Mutating an antibody Fv against a Copia-like retrotransposon domain

The target is a retrotransposon Copia-like N-terminal domain-containing protein from rosids, and the sequence used here may be a single domain of it.

Target sequence: MGRIISLDGSNYHIWKGKMQDLLYVKELHVPVFEEKKPEDKTEDQWKLLHRQVCGLIRQWVDDNVRNHIENETDARSLWLKLEQM

Starting antibody Fv, heavy and light chains: VH: QVHLVQSGAEVKEPGSSVTVSCKASGGGISIHTISWVRQAPGQGLEWMGGILPALGKVTSAQRFQGRVTFTADESTTTVYMDLSSLRSDDTAVYYCARRQVTYDFTDDGTTSKIETSWGQGTLVTVSS VL: EIVMTQSPATLSLSSGERATLSCRASRSIKSDLAWYQQKPGQAPRLLIYDASNLATGFSARFAGSGSGTEFTLTISSLQSEDSAIYYCQQDYYRRRWTFGQGTKVEIK

Predicted structure:
Amino acid sequence: MGRIISLDGSNYHIWKGKMQDLLYVKELHVPVFEEKKPEDKTEDQWKLLHRQVCGLIRQWVDDNVRNHIENETDARSLWLKLEQM
Amino acid sequence: QVHLVQSGAEVKEPGSSVTVSCKASGGGISIHTISWVRQAPGQGLEWMGGILPALGKVTSAQRFQGRVTFTADESTTTVYMDLSSLRSDDTAVYYCARRQVTYDFTDDGTTSKIETSWGQGTLVTVSS
Amino acid sequence: EIVMTQSPATLSLSSGERATLSCRASRSIKSDLAWYQQKPGQAPRLLIYDASNLATGFSARFAGSGSGTEFTLTISSLQSEDSAIYYCQQDYYRRRWTFGQGTKVEIK
């Protein structure tokens, strides 16, 4: 089963693996796994990618979790916040 | 604020292998490239390579290919550097480092901030 | 294959003087240049990133400049605590790091 479950604070290990796979399949992994903007992207393209990734991740977290990351626009910062919860 | 704590000093015989561990606390390692840098006595900094734990992606400097292996255990937030076929010129302090890049996306533009954390260093002495 | 060359090897100055350190890349790294400070027995500390941005915890006496292949670190009024070895480092090429050989800054 390749379904993504919502992060609820007790299932992070399973959620993380499935979310990483989803990001990779959708080709939205770069803002999470790359430290710096790729040279072939403009600043506006990079900003958009980060927002797209953040929006996708927020779809798969429970409301309690979402409140802590609602305003994050940096995908790496959002990911790290979830990891620390 | 992440803190990187490395394993203790080692004294090794030529031809043997060493494993240096680097444990992160106060932050994760999964999506960070953890880099390894060594410094021989009285010498400069020499990059050895690194690992991105989430993808198992390893990069190593050419002079160490075939002798160095990087691994990670995300459950303990620990990375490992294994160096084999040791010789006396491998005597050095070995450092791990974690870099974090954070972007601030505003209507006026995008800025970035970089923070780098270093372990305390691990002295590996290869007897001559 | 990028070579980072620093000059001078050693810079001996009096307290309060202006120190100027140079770093040259063998090919363009745009602005992907960092400077590190390392004191004896300590790990390096990130001082400057992206050529000109001062890292947290350092005085504005430190300033970085340059782009492409030529980079400069300036210490506007040298203090005793600035005695250290300074390394430039590129991270432009395929997420591989290359350090310069270092410039030792000493107080006379």

The site spans helices and loops. On the target's helices lie the hydrophobic or aromatic F33, W46, H50, W79 and L80, with K16, K47, R76 and E83 among them. Its loops contribute a charged stretch from E34 to E39, along with T73 and D74.

All structures and binding effects here are model predictions, and experiments might show something different. Numbering is sequential along each chain and follows no antibody scheme. Antibody residues are marked heavy or light. Each variant is built on and compared with the reference, the best design up to that point, which at first is the starting Fv.

1. With heavy L52→K and heavy A54→L, both in CDR-H2, the Fv is expected to be a stronger binder. Heavy L52 only grazes target F33, whereas lysine hydrogen-bonds to that residue's backbone and forms a salt bridge with target E34, as heavy K57 now does too. At heavy 54, leucine keeps alanine's contact with F33. Matching the acidic loop with positive charge plausibly helps, though the two mutations cannot be credited separately. This variant becomes the reference.

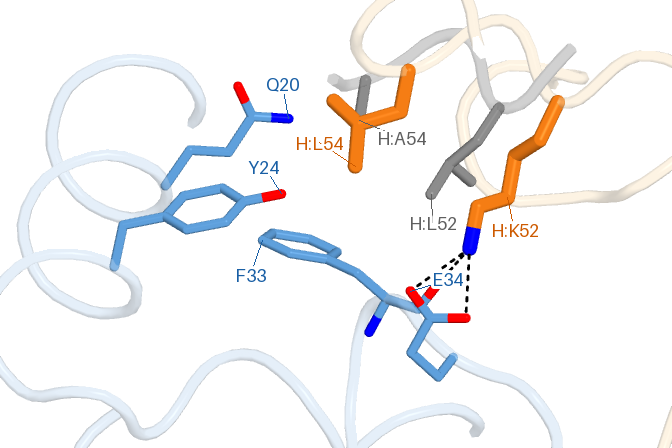
Heavy L52→K and A54→L near target Q20, Y24, F33 and E34, with old side chains in gray, new ones in orange and target residues in blue. In every panel, a dashed line is a polar contact in that particular model; the text goes by what most predictions agree on, which may be fewer bonds.

2. Heavy V101→L in CDR-H3, paired with light Y92→L in CDR-L3, leaves the Fv far less likely to bind, by the model. In the reference, the valine rests against target E35 and K36, and the tyrosine hydrogen-bonds to target E39. Leucine cannot make that bond, and it may also fit the valine's space poorly. The variant has no reliable placement on the target, so either could be responsible.

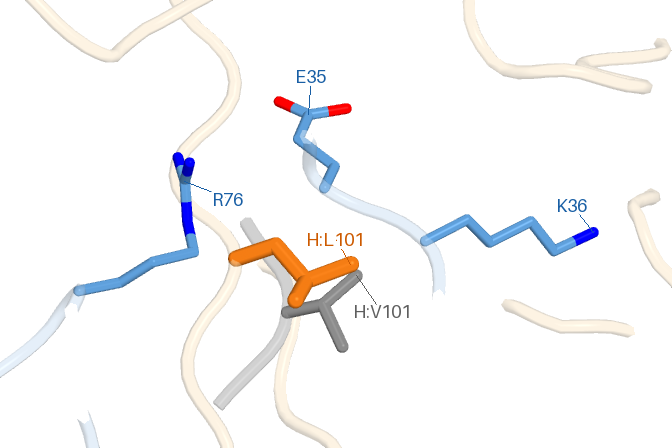
Heavy V101→L beside target E35, K36 and R76.

3. The variant carrying heavy G28→T in CDR-H1 and heavy Y103→W in CDR-H3 is expected to bind more strongly. Threonine reaches target E83, which glycine hardly meets, and hydrogen-bonds to it. Tryptophan gives up tyrosine's hydrogen bond to the backbone of target K37, but extends the packing from target K36 and W46 to H50 and D74. Its larger ring probably covers this patch more fully. Both mutations pass into the new reference.

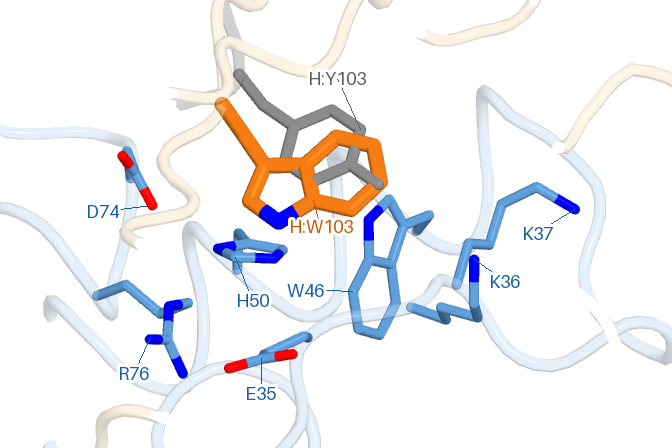
Heavy Y103→W among target K36, K37, W46, H50 and D74.

4. Heavy R99→I, in CDR-H3, leaves the predicted binding about the same. Arginine forms a salt bridge with target E35 but also lies near the like charge of target K36. Isoleucine makes no lasting contact, and heavy K52 takes up a bridge to E35. That replacement, together with relief of the repulsion, may offset the loss. The reference keeps arginine.

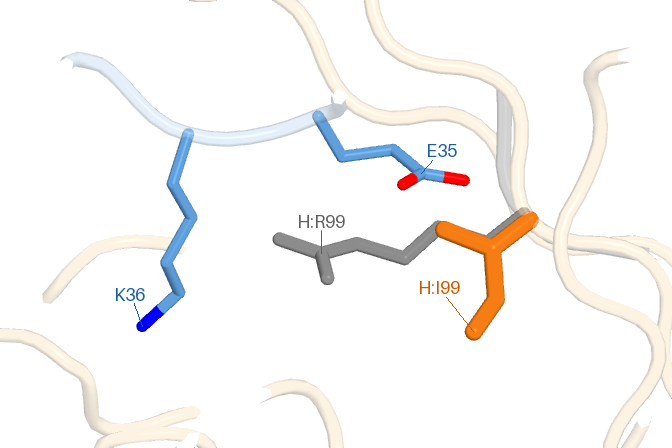
Heavy R99→I beside target E35 and K36.

5. Restoring tyrosine with heavy W103→Y gives what is expected to be a weaker binder. The hydrogen bond to the backbone of target K37 returns, but the packing against target H50 and D74 goes. Because heavy T28 remains, this comparison isolates the benefit of tryptophan, and it suggests that broad ring contact is worth more here than the hydroxyl's bond.

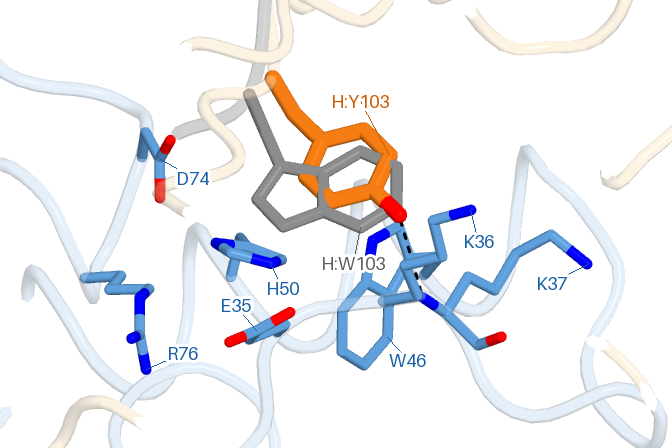
Heavy W103→Y among target K36, K37, W46, H50 and D74.

6. After light K30→R in CDR-L1, the Fv is about as likely to bind as before, by the model. Both side chains only brush target E39 in this comparison. Exchanging one long, positive residue for another at so loose a contact would be expected to matter little, and lysine stays.

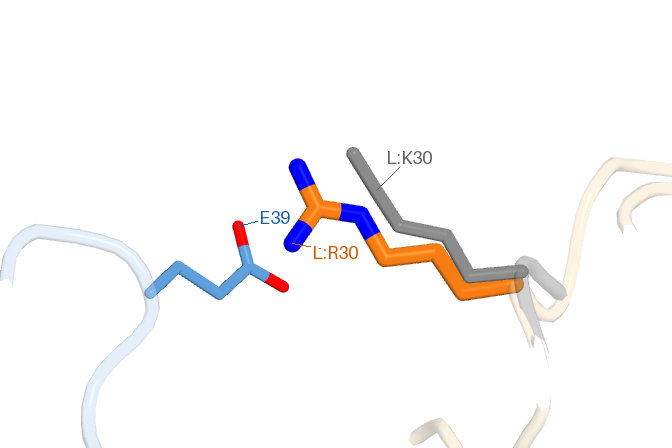
Light K30→R near target E39.

7. Combining heavy T28→F with heavy V101→I yields an Fv expected to be a much weaker binder. No dependable complex is predicted. Phenylalanine lacks the hydroxyl with which threonine bonds to target E83, and isoleucine adds bulk where valine lies against target E35 and makes a backbone hydrogen bond to target R76. As in variant 2, a larger residue at heavy 101 accompanies a large loss, but in neither case is it the only mutation.

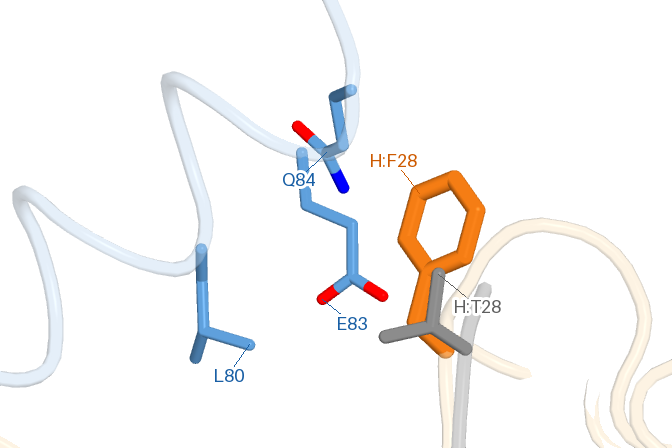
Heavy T28→F near target L80, E83 and Q84.

8. Heavy L54→V together with heavy T102→D makes binding less likely, by the model. Valine preserves leucine's contacts with target Q20 and F33. In CDR-H3, however, aspartate puts a negative charge close to target D74, which threonine only skims. Repulsion is a reasonable explanation, although the smaller side chain at heavy 54 may contribute.

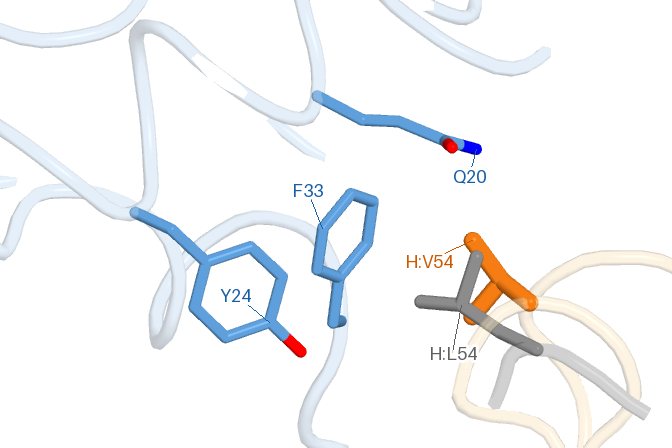
Heavy L54→V near target Q20, Y24 and F33.

9. A far weaker binder is expected from heavy I31→R, in CDR-H1. Isoleucine nestles against target F33, W79 and L80, with its backbone hydrogen-bonded to target R76. With arginine, the model finds no convincing arrangement of the complex. A long, charged side chain probably suits this hydrophobic patch badly, especially with the positive R76 alongside.

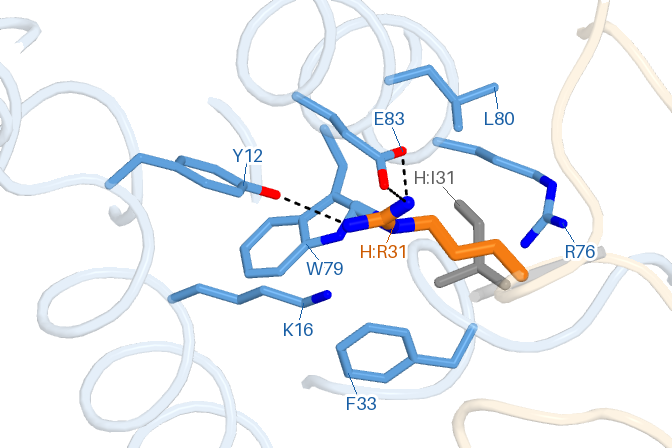
Heavy I31→R near target K16, F33, R76, W79 and L80.

10. Returning to the starting residues with heavy L54→A and heavy W103→Y lowers the modelled likelihood of binding. Alanine scarcely reaches target Q20 and F33, and tyrosine again loses the packing against target H50 and D74. Since tyrosine alone is unfavorable in variant 5, this result cannot establish how much the leucine adds.

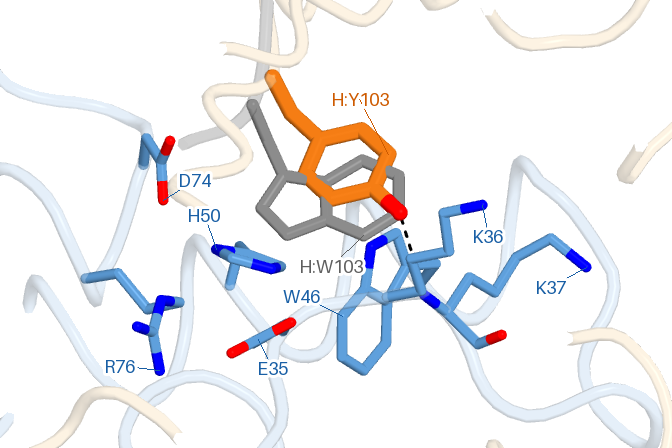
Heavy W103→Y beside target K36, K37, W46, H50 and D74.

11. With heavy Q100→R, in CDR-H3, the Fv is expected to be a much stronger binder. Glutamine and arginine alike make only glancing contact with target L80. Elsewhere, heavy H32 settles against L80, and heavy S30 switches its hydrogen bond from target E83 to target K16. These small shifts do not account for so large a gain, though an effect on loop shape or overall charge is possible. The variant becomes the reference.

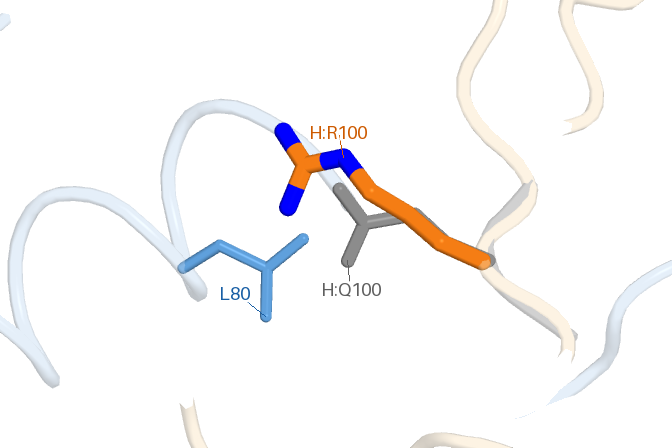
Heavy Q100→R near target L80.

12. The pairing of heavy L54→I and heavy W103→I is far less likely to bind, by the model, and no trustworthy binding position emerges. At heavy 54, the side chain facing target Q20 and F33 changes shape but not size. At heavy 103, the ring that spans target K36, W46, H50 and D74 disappears. The latter seems the likelier cause, though the pair leaves this unproven.

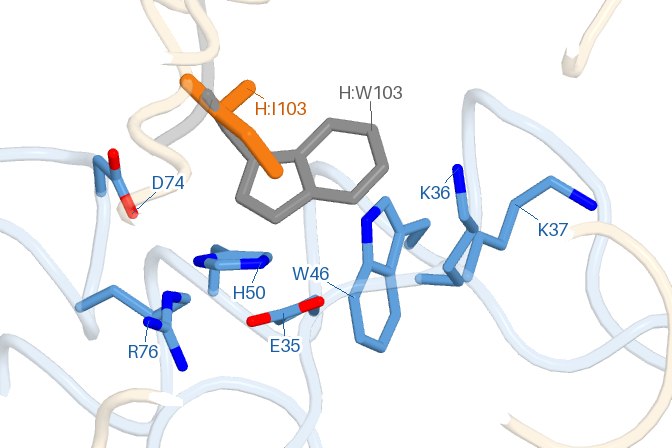
Heavy W103→I among target K36, W46, H50 and D74.

13. Heavy F105→E, in CDR-H3, is expected to weaken binding greatly. Phenylalanine lies against target W46, K47, H50, T73 and D74. Glutamate retains K47 and T73 and gains a salt bridge to target R51, but loses the others, including the aromatic residues. The new charge pair evidently does not repay the lost packing, perhaps partly because a carboxylate is costly to shield from water.

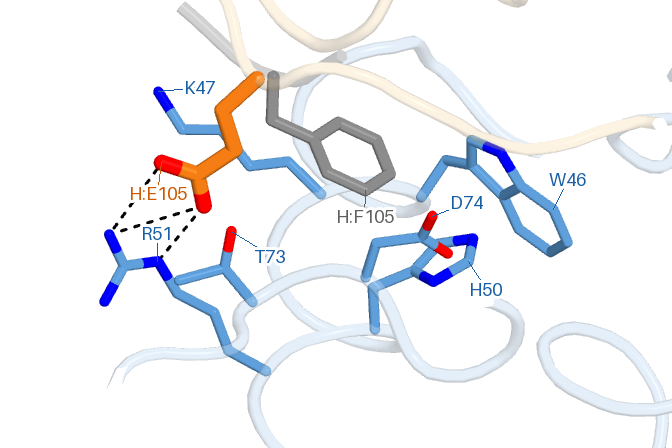
Heavy F105→E among target W46, K47, H50, R51, T73 and D74.

14. When heavy H32→D in CDR-H1 is joined by heavy W103→R, the modelled chance of binding falls sharply. Aspartate loses histidine's contact with target L80 and only grazes target R76. Arginine keeps the backbone hydrogen bond to target D74 and adds a bond to the backbone of target E35, but reproduces none of tryptophan's packing. Both mutations trade ring contacts for charge, and either may drive the decline.

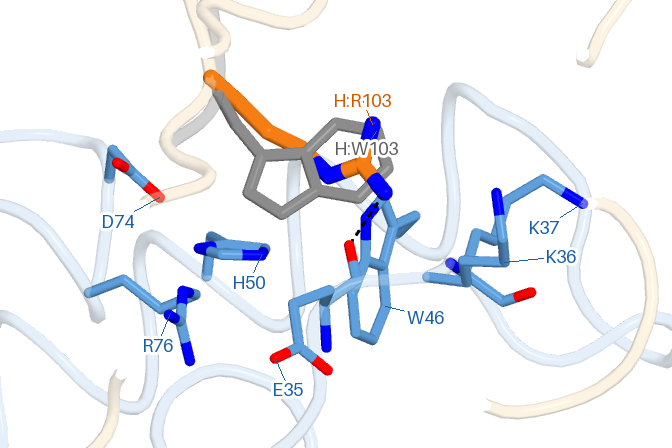
Heavy W103→R near target E35, K36, W46, H50 and D74.

15. The Fv with heavy S30→T in CDR-H1 and heavy D107→G in CDR-H3 is expected to be a weaker binder. Threonine does not keep serine's hydrogen bond to target K16, and the salt bridge from heavy framework residue E74 to K16 also goes. Heavy 107 has little contact with target K47 before or after. Losing hold of K16 may explain the result, but glycine could also loosen the loop.

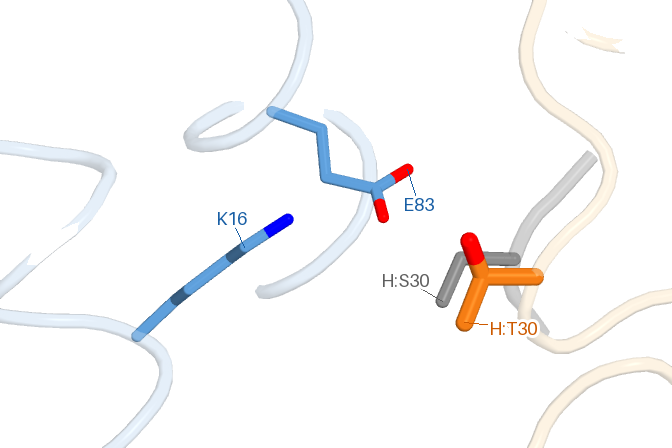
Heavy S30→T near target K16 and E83.

16. Heavy I31→S and heavy L54→G together make the Fv much less likely to bind, by the model. In the reference, both side chains touch target F33, with the isoleucine also covering target W79 and L80. The variant cannot be placed with confidence, probably because these small replacements remove so much nonpolar surface. Their separate effects are unknown.

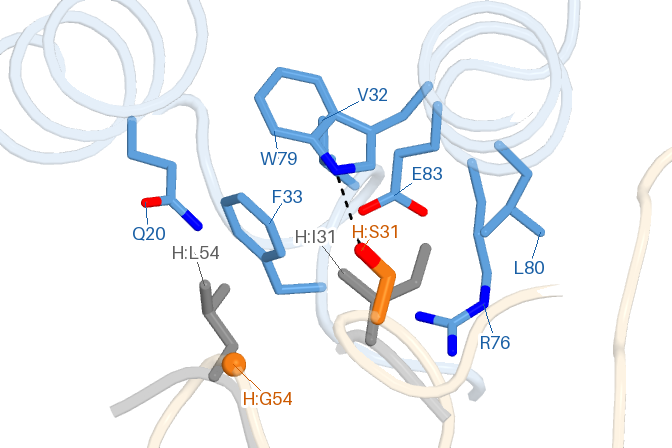
Heavy I31→S and L54→G near target Q20, F33, W79 and L80.

17. For heavy W103→H with light Y92→K, the expectation is a much weaker binder. Histidine keeps its contacts with target D74 and bonds to the backbone of target E35, but no longer lies against target K36, W46 or H50. Lysine replaces tyrosine's hydrogen bond to target E39 with a salt bridge, while light D91 loses its bridge to K36. The result fits a need for a large ring at heavy 103, although the lysine may share responsibility.

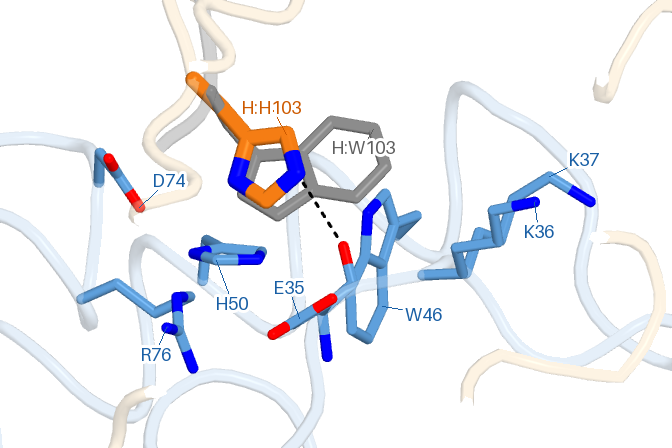
Heavy W103→H near target E35, K36, W46, H50 and D74.

18. Heavy T28→Q makes the Fv less likely to bind, by the model. Glutamine still touches target E83 but does not hydrogen-bond to it, and heavy S30 loses its bond to target K16. Threonine's short side chain probably holds its hydroxyl in place better than the flexible glutamine holds its amide. Threonine stays.

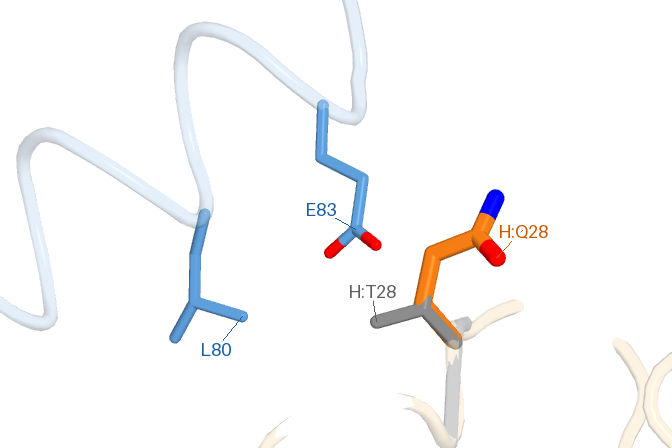
Heavy T28→Q near target L80 and E83.

The best design overall is variant 11, which carries G28→T, L52→K, A54→L, Q100→R and Y103→W, all in the heavy chain. It is expected to be a much stronger binder than the starting Fv, and its predicted interface is of moderate confidence.

Final sequences: VH: QVHLVQSGAEVKEPGSSVTVSCKASGGTISIHTISWVRQAPGQGLEWMGGIKPLLGKVTSAQRFQGRVTFTADESTTTVYMDLSSLRSDDTAVYYCARRRVTWDFTDDGTTSKIETSWGQGTLVTVSS VL: EIVMTQSPATLSLSSGERATLSCRASRSIKSDLAWYQQKPGQAPRLLIYDASNLATGFSARFAGSGSGTEFTLTISSLQSEDSAIYYCQQDYYRRRWTFGQGTKVEIK

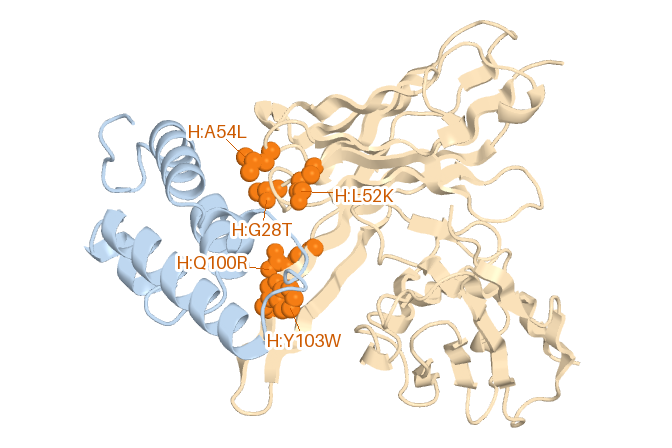
The final complex, with the target in pale blue, the Fv in pale orange and the side chains that differ from the start as orange spheres.

The predictions favor a binder that covers the target's hydrophobic and aromatic patches. Heavy I31 supplies a nonpolar side chain for target F33, W79 and L80, with heavy L54 beside it on F33, though the leucine's own contribution is not isolated. Around target W46 and H50, large aromatic rings are preferred: tryptophan at heavy 103 and phenylalanine at heavy 105.

The polar residues around these patches appear to want closely matched partners. Short hydroxyl side chains at heavy 28 and 30 meet target E83 and K16, heavy K52 and K57 pair with target E34, light D32 and D91 pair with target K36, and light Y92 bonds to target E39. Arginine is strongly favored over glutamine at heavy 100 for reasons the contacts leave unclear, while heavy 99 and light 30 tolerate the substitutions tried.

The predictions argue against arginine at heavy 31, glutamate at heavy 105 and smaller side chains at heavy 103, even when a new hydrogen bond or salt bridge results. On the less certain evidence of paired mutations, they also discourage extra bulk at heavy 101 and a negative charge next to target D74.